The target, an alpha/beta hydrolase family protein from Hyphomicrobiales (possibly one domain of it): MMGGRVASMIADEMLDAGKIAGLLCLGYPFHPPAKPTQLRTKHLAGLRTPTLIVQGTRDEFGTCDEVAGYELSDRIEILWLEDGDHDLKPRKSISGFSAADHLKTTAETVAAWAARLGA

The starting binder, a nanobody: QVQLQESGGGLVQAGGSLRLSCKASGITVSLSQMTWYRQAPGKERELVALIASTGFTNTVDSVKGRFTISRDNVQNTVYLEMNNLKPEDTAVYYCNAWDNRRHRQYWGQGTQVTVSS

Residues are numbered sequentially along each chain, without an antibody numbering scheme. Every structure and outcome here is computed, and none rests on a binding measurement.

The site centres on a target strand, Ile76 to Trp80. On one side lie a helix and loop spanning Cys64 to Asp74, which meet the binder's CDR3. On the other, a helix running from Asp101 to Arg116 meets CDR2. The binder's CDR1 touches the strand, and its framework reaches the target's Glu82 and the loop bearing Phe97. Each round changes the baseline, meaning the best design so far.

## Round 1: Q33M and F56L

The binder with Q33M and F56L is predicted to bind far less avidly than the baseline. In CDR1, Gln33 rests against the target's Trp80 and hydrogen-bonds to its backbone. In CDR2, Phe56 lies across the target's Lys104, Thr105 and Glu108. The variant has no reliable pose, so there are no new contacts to compare. Methionine lacks glutamine's amide, making the backbone bond a plausible casualty, but either swap could be responsible.

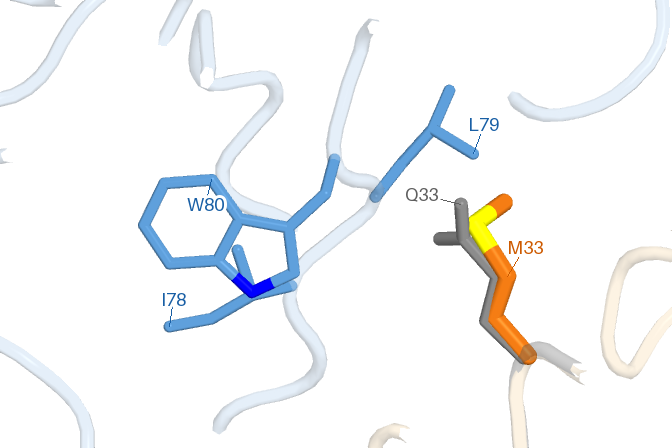
Q33M, laid onto the earlier design's pose beside the target's Ile78, Leu79 and Trp80, with the old side chain gray, the new one orange and target residues blue. In every panel, a dashed line is a polar contact in that particular model; the text counts only contacts that most of the models share.

## Round 2: F56A and R104E

The F56A and R104E variant is a keeper, with better predicted binding. Both positions actually lose contact. Ala56 only grazes the target's Glu108 and Thr109, while Glu104 in CDR3 gives up arginine's hydrogen bond to the backbone of the target's Gly69.

Elsewhere, the binder's Asn58 and Asp61 gain hydrogen bonds to the backbones of the target's Asp101 and Gly96, although Tyr37 and His103 of the binder each lose a contact. Removing a bulky ring may let CDR2 settle against the helix, but the two swaps cannot be separated. Both are carried forward.

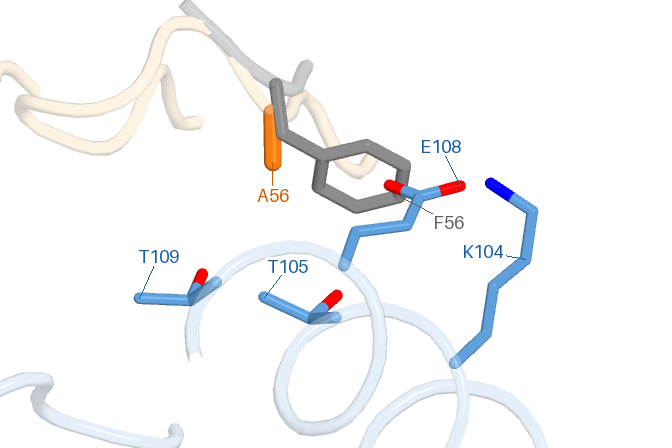
F56A beside the target's Lys104, Thr105, Glu108 and Thr109.

## Round 3: H103L

Against the target, the H103L variant is expected to perform far worse than the baseline. His103 in CDR3 leans on the target's Leu72, hydrogen-bonds to the backbones of Leu72 and Ile76, and pairs its own backbone with Gly69. With leucine, no dependable pose emerges. Leucine can offer a hydrophobic surface but no side-chain hydrogen bonds, which suggests that this loop needs the polar nitrogens of the histidine ring.

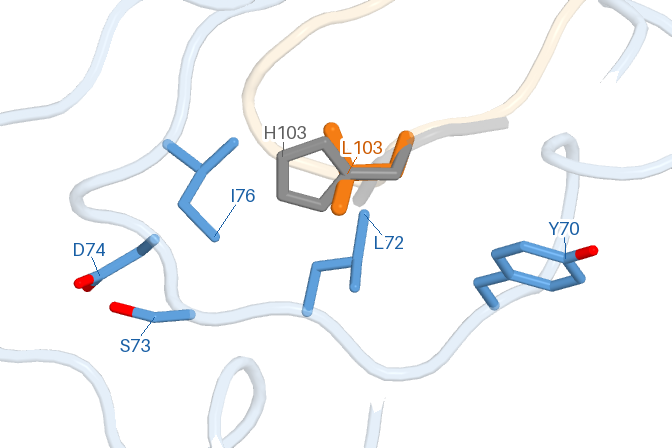
H103L among the target's Tyr70, Leu72, Ser73, Asp74 and Ile76.

## Round 4: L50V and S53D

Swapping in L50V and S53D brings a large loss of predicted affinity. Both sit in CDR2. Leu50 only brushes the target's Trp80 and Thr105, whereas Val50 contacts Phe97. Ser53 hydrogen-bonds to the target's Glu77, and Asp53 replaces that bond with a negative charge beside another negative charge.

Repulsion is the likeliest explanation, though the valine may contribute. The target's Asp101 also loses its hydrogen bond with the binder's Asn58 and its salt bridge with the framework's Lys64.

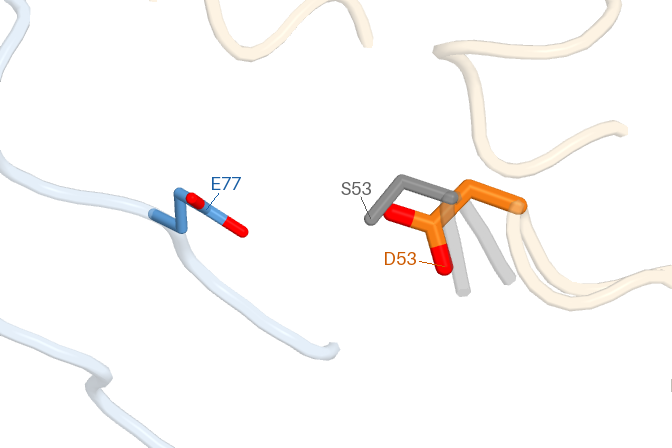
S53D next to the target's Glu77.

## Round 5: T54V

In terms of predicted binding, T54V is an improvement over the baseline. Thr54 in CDR2 sits against the target's Thr109 and Ala112; Val54 keeps both contacts and adds Trp113. The two side chains have almost the same shape, with a methyl replacing a hydroxyl. That hydroxyl makes no hydrogen bond to the target, so a nonpolar group probably suits this largely hydrophobic patch better. Val54 joins the baseline.

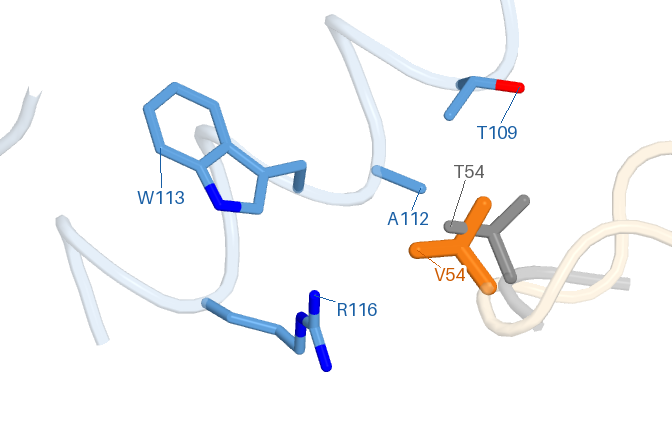
T54V facing the target's Thr109, Ala112, Trp113 and Arg116.

## Round 6: N58W and T59R

With N58W and T59R, the binder should bind much less avidly than the baseline, according to the prediction. Asn58 in CDR2 hydrogen-bonds to the target's Thr105 and the backbone of Asp101. Trp58 lies against Phe97 and Asp101 but makes neither bond. Thr59 only skims the target's Phe97, and Arg59 finds no lasting partner.

The binder's Val60 also comes away from the target's Gly96 and Phe97, and the salt bridge to Asp101 goes. The added bulk may be prying this edge open, though neither swap is tested alone.

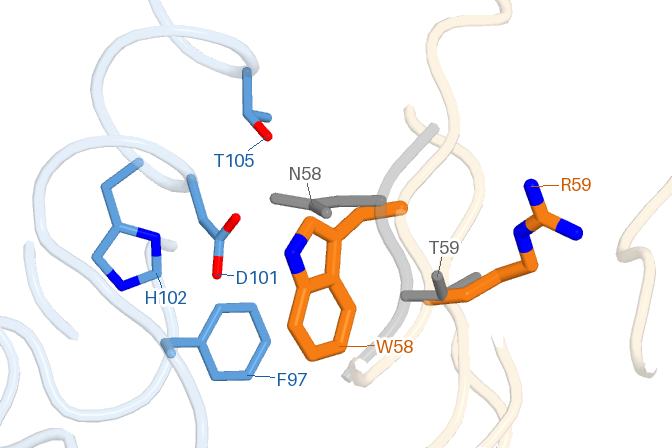
N58W and T59R near the target's Phe97, Asp101, His102 and Thr105.

## Round 7: A56Y

The A56Y variant is dropped because it is predicted to bind worse. In the current baseline, Ala56 touches the target's Glu108, and tyrosine extends that contact to Thr105. Yet the binder's Asn58 and Lys64 both lose their bonds to the target's Asp101. This single swap supports the reading of round 2: an aromatic ring here seems to gain local contact at the expense of polar bonds farther along.

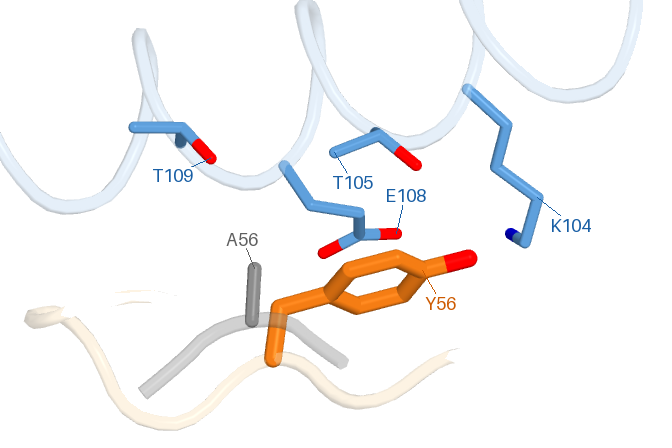
A56Y beside the target's Lys104, Thr105, Glu108 and Thr109.

## Round 8: Q33L and H103K

The variant carrying Q33L and H103K performs far worse than the baseline in the prediction. No trustworthy pose is found. Leu33 cannot reproduce glutamine's bond to the backbone of the target's Trp80. Lys103 can donate hydrogen bonds, but its flexible chain may be a poor substitute for a ring held between the target's Leu72 and Ile76. Either change could account for the result.

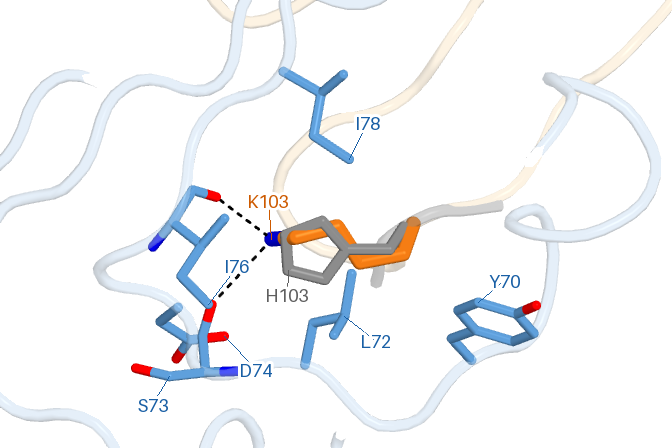
H103K among the target's Tyr70, Leu72, Ser73, Asp74, Ile76 and Ile78.

## Round 9: W98V

W98V leads to a large loss of predicted affinity. Trp98 in CDR3 spans the target's Cys64, Val67, Ala68, Ile78 and Trp80, a hydrophobic surface shared between helix and strand. With valine, the binder has no convincing placement. Valine is hydrophobic too, so the likely problem is size: it cannot cover what the broad indole ring covers.

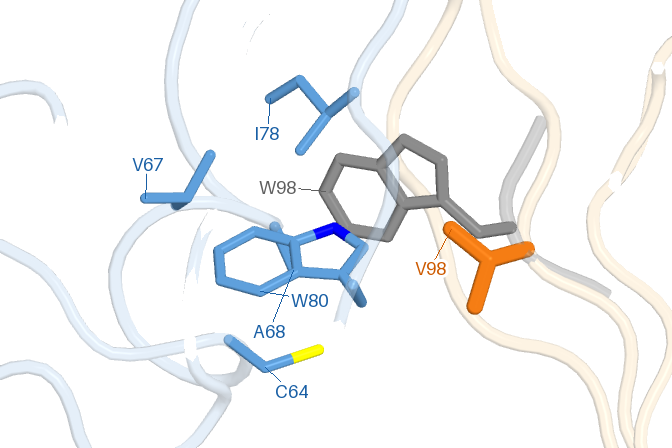
W98V against the target's Cys64, Val67, Ala68, Ile78 and Trp80.

## Round 10: Q33L and N100L

For predicted binding, Q33L with N100L is a long step backward from the baseline. Asn100 in CDR3 rests on the target's Glu77 and hydrogen-bonds to the backbone of Ile78, much as Gln33 does at Trp80. Two leucines remove both amides, and the pose becomes uncertain. An exposed strand backbone generally needs polar partners, which may explain the loss, though this pair does not show how much each amide matters.

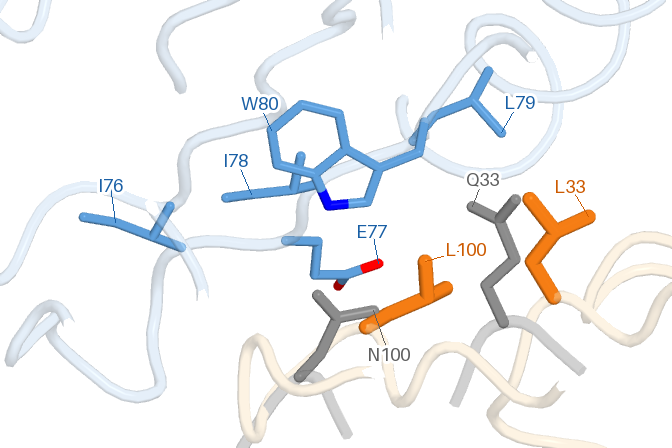
N100L and Q33L along the target's Ile76, Glu77, Ile78, Leu79 and Trp80.

## Round 11: L50F and Q105L

The binder with L50F and Q105L is expected to bind about as avidly as the baseline. Phe50 makes firmer contact than leucine, reaching the target's Phe97 and Thr105. In CDR3, Leu105 trades glutamine's hydrogen bond to the target's Asp65 for contacts with Cys64 and Ala68. Meanwhile, the binder's Val54 loses the target's Trp113, and Trp98 loses Cys64. Gains and losses may simply cancel, and neither swap is kept.

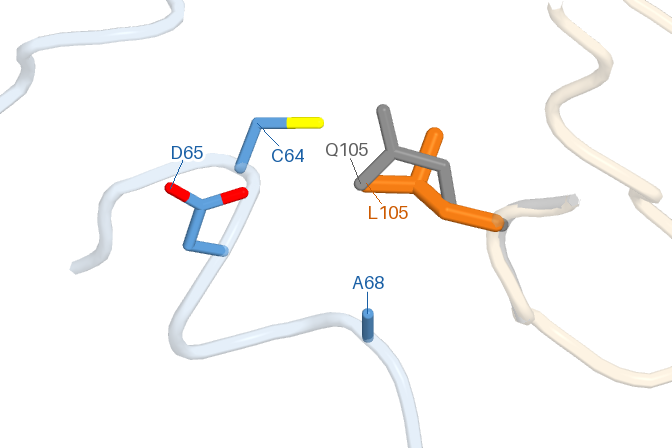
Q105L near the target's Cys64, Asp65 and Ala68.

## Round 12: V54I and T57S

The V54I and T57S variant is set aside, with weaker predicted binding. Ile54 keeps valine's three partners and also reaches the target's Arg116. Thr57, also in CDR2, lightly touches the target's Lys104 and Glu108, while serine makes no consistent contact. Once again the binder's Asn58 and Lys64 let go of the target's Asp101. The longer isoleucine could be shifting CDR2, or the loop may miss threonine's methyl group.

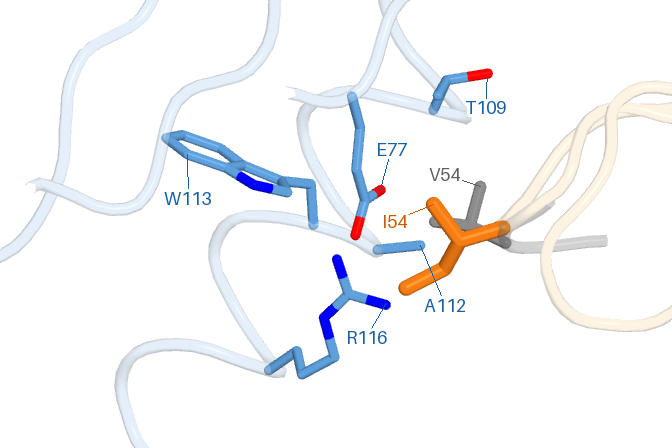
V54I with the target's Glu77, Thr109, Ala112, Trp113 and Arg116.

## Round 13: L50I and H103V

Against the target, the L50I and H103V variant is predicted to perform much worse than the baseline, and its placement is unresolved. L50I is a conservative change at a position with little contact. Val103 is the stronger suspect because, like leucine in round 3, it cannot make histidine's side-chain bonds to the backbones of the target's Leu72 and Ile76.

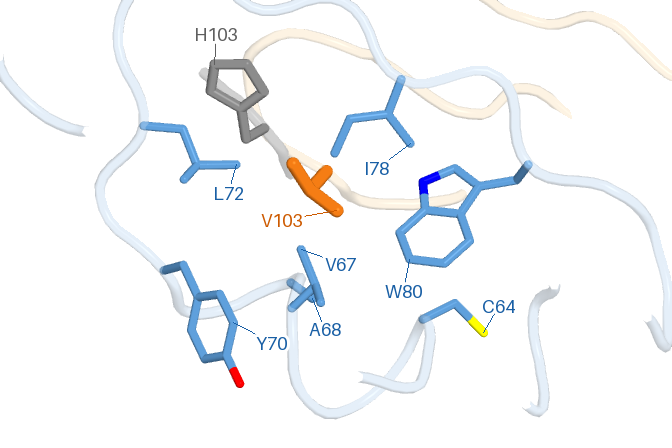
H103V with the target's Cys64, Val67, Ala68, Tyr70, Leu72, Ile78 and Trp80.

## Round 14: S53Q and T59V

Together, S53Q and T59V give a gain in predicted affinity. Gln53 lies against the target's Glu77 in place of serine's hydrogen bond, and Val59 skims the target's Phe97 just as threonine does. The binder's His103 also gains contact with the target's Ile78.

Unlike the aspartate of round 4, glutamine brings no charge to Glu77. Still, these small contact changes do not clearly explain the gain or assign it to either swap. Both enter the baseline.

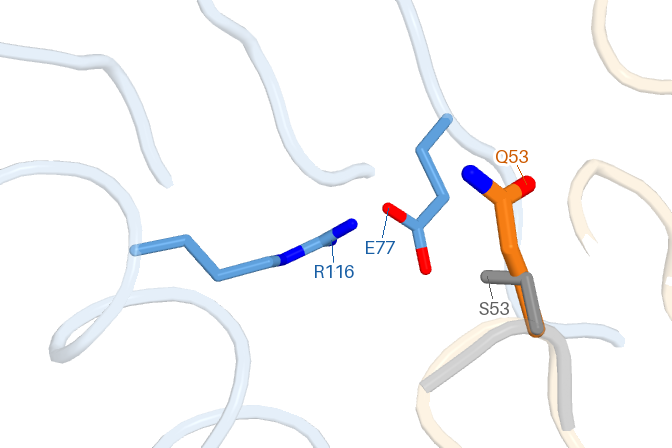
S53Q near the target's Glu77 and Arg116.

## Round 15: V59F and H103W

In predicted binding, V59F with H103W is a major step back from the baseline. Phe59 makes no more of the target's Phe97 than valine does. Trp103 retains the backbone pairing with the target's Gly69 and the contacts with Leu72 and Ile78, but loses the bonds to the Leu72 and Ile76 backbones. The binder's Asn58 also leaves Phe97, and Arg101 in CDR3 loses its salt bridge to the target's Asp74.

An aromatic ring alone seems unable to replace histidine, although Phe59 may share the blame.

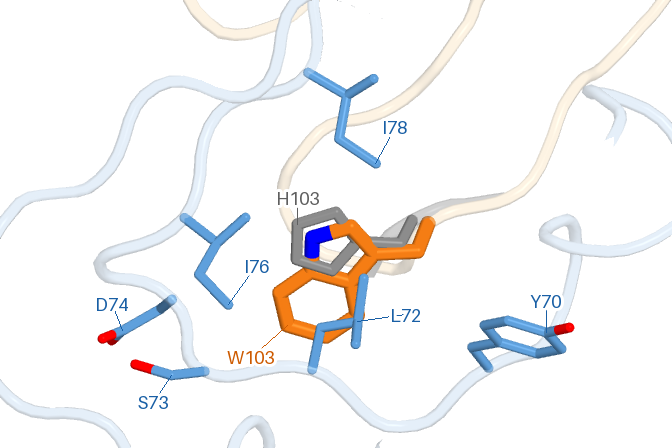
H103W surrounded by the target's Tyr70, Leu72, Ser73, Asp74, Ile76 and Ile78.

## Round 16: N100D and R101K

The binder with N100D and R101K is modelled as binding far less avidly than the baseline. Asp100 keeps the bond to the backbone of the target's Ile78 but places a negative charge near Glu77. Lys101, though still positive, only grazes the target's Asp74, so arginine's salt bridge is lost. Several CDR2 contacts disappear too. Both the repulsion and the missing bridge are plausible causes.

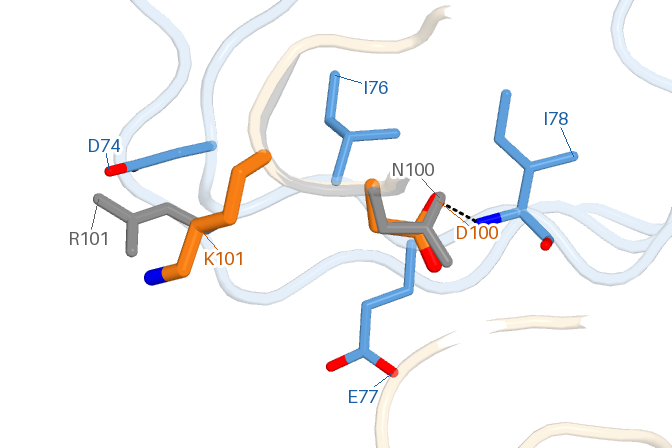
N100D and R101K beside the target's Asp74, Ile76, Glu77 and Ile78.

## Round 17: V59P and H103L

The V59P and H103L variant is discarded, its predicted binding far worse. No credible pose is obtained. Proline could distort the backbone at position 59, which has little target contact of its own. However, H103L alone has a similar effect in round 3, so losing histidine's bonds to the target's Leu72 and Ile76 may be explanation enough.

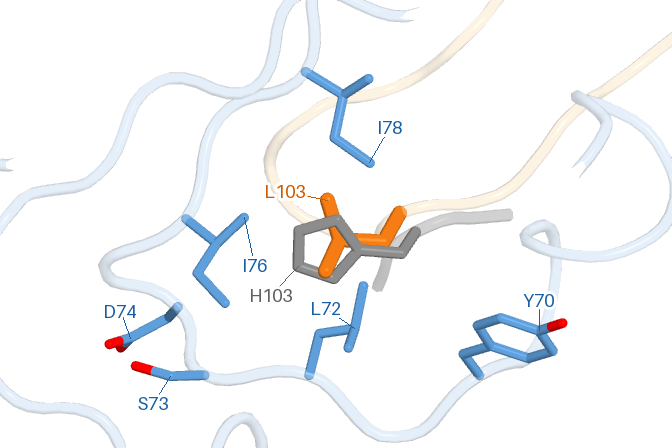
H103L among the target's Tyr70, Leu72, Ser73, Asp74, Ile76 and Ile78.

## Round 18: N100L

The N100L variant is computed to perform far worse against the target than the baseline. This isolates one swap from round 10, and it is enough to leave the binder without a settled pose. Leucine is close to asparagine in size but cannot hydrogen-bond to the backbone of the target's Ile78. Read alongside round 16, this suggests that position 100 needs a side chain that is both polar and uncharged.

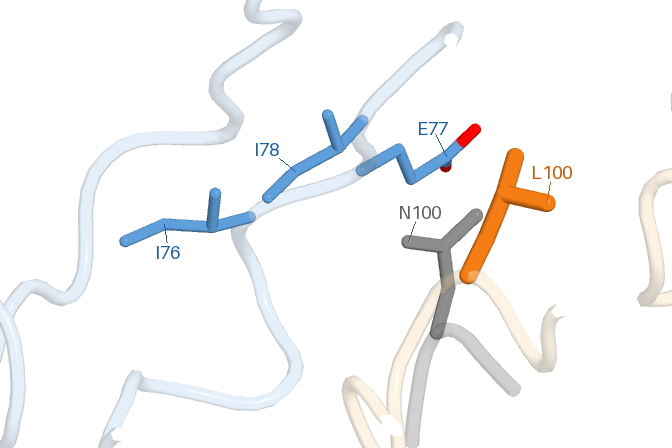
N100L against the target's Ile76, Glu77 and Ile78.

## What this target wants

The best design is the baseline from round 14, carrying S53Q, T54V, F56A, T59V and R104E. It is predicted to bind far better than the starting nanobody, and its interface is modelled with confidence.

Its sequence: QVQLQESGGGLVQAGGSLRLSCKASGITVSLSQMTWYRQAPGKERELVALIAQVGATNVVDSVKGRFTISRDNVQNTVYLEMNNLKPEDTAVYYCNAWDNRRHEQYWGQGTQVTVSS

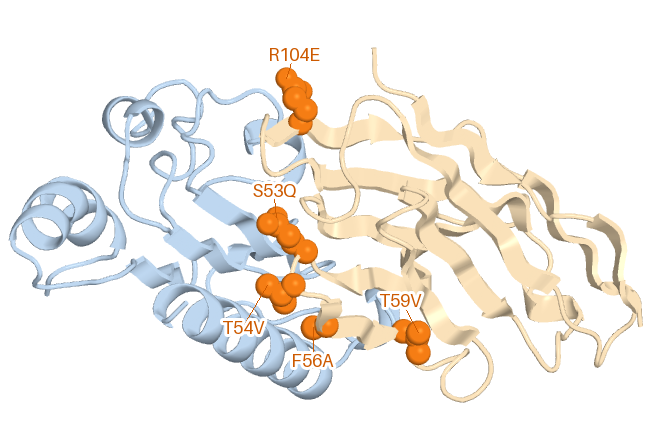
The whole final complex, with the target pale blue, the binder pale orange and the side chains that differ from the start as orange spheres.

The predictions favor keeping three CDR3 anchors, each supported by a single swap. Trp98 supplies a broad ring for the target's hydrophobic patch, Asn100 a neutral amide for the Ile78 backbone, and His103 a compact polar ring for the Leu72 and Ile76 backbones. The binder's Gln33, Asn58 and Arg101 also look worth keeping for their polar bonds, though they are only ever changed in pairs.

In CDR2, the predictions favor modest side chains: valine at 54 against the target's Trp113, alanine at 56, and a neutral residue such as glutamine at 53. They disfavor negative charge near the target's Glu77, nonpolar replacements for groups that bond to its backbone, and added bulk that buys local contact while costing the bonds to the target's Asp101.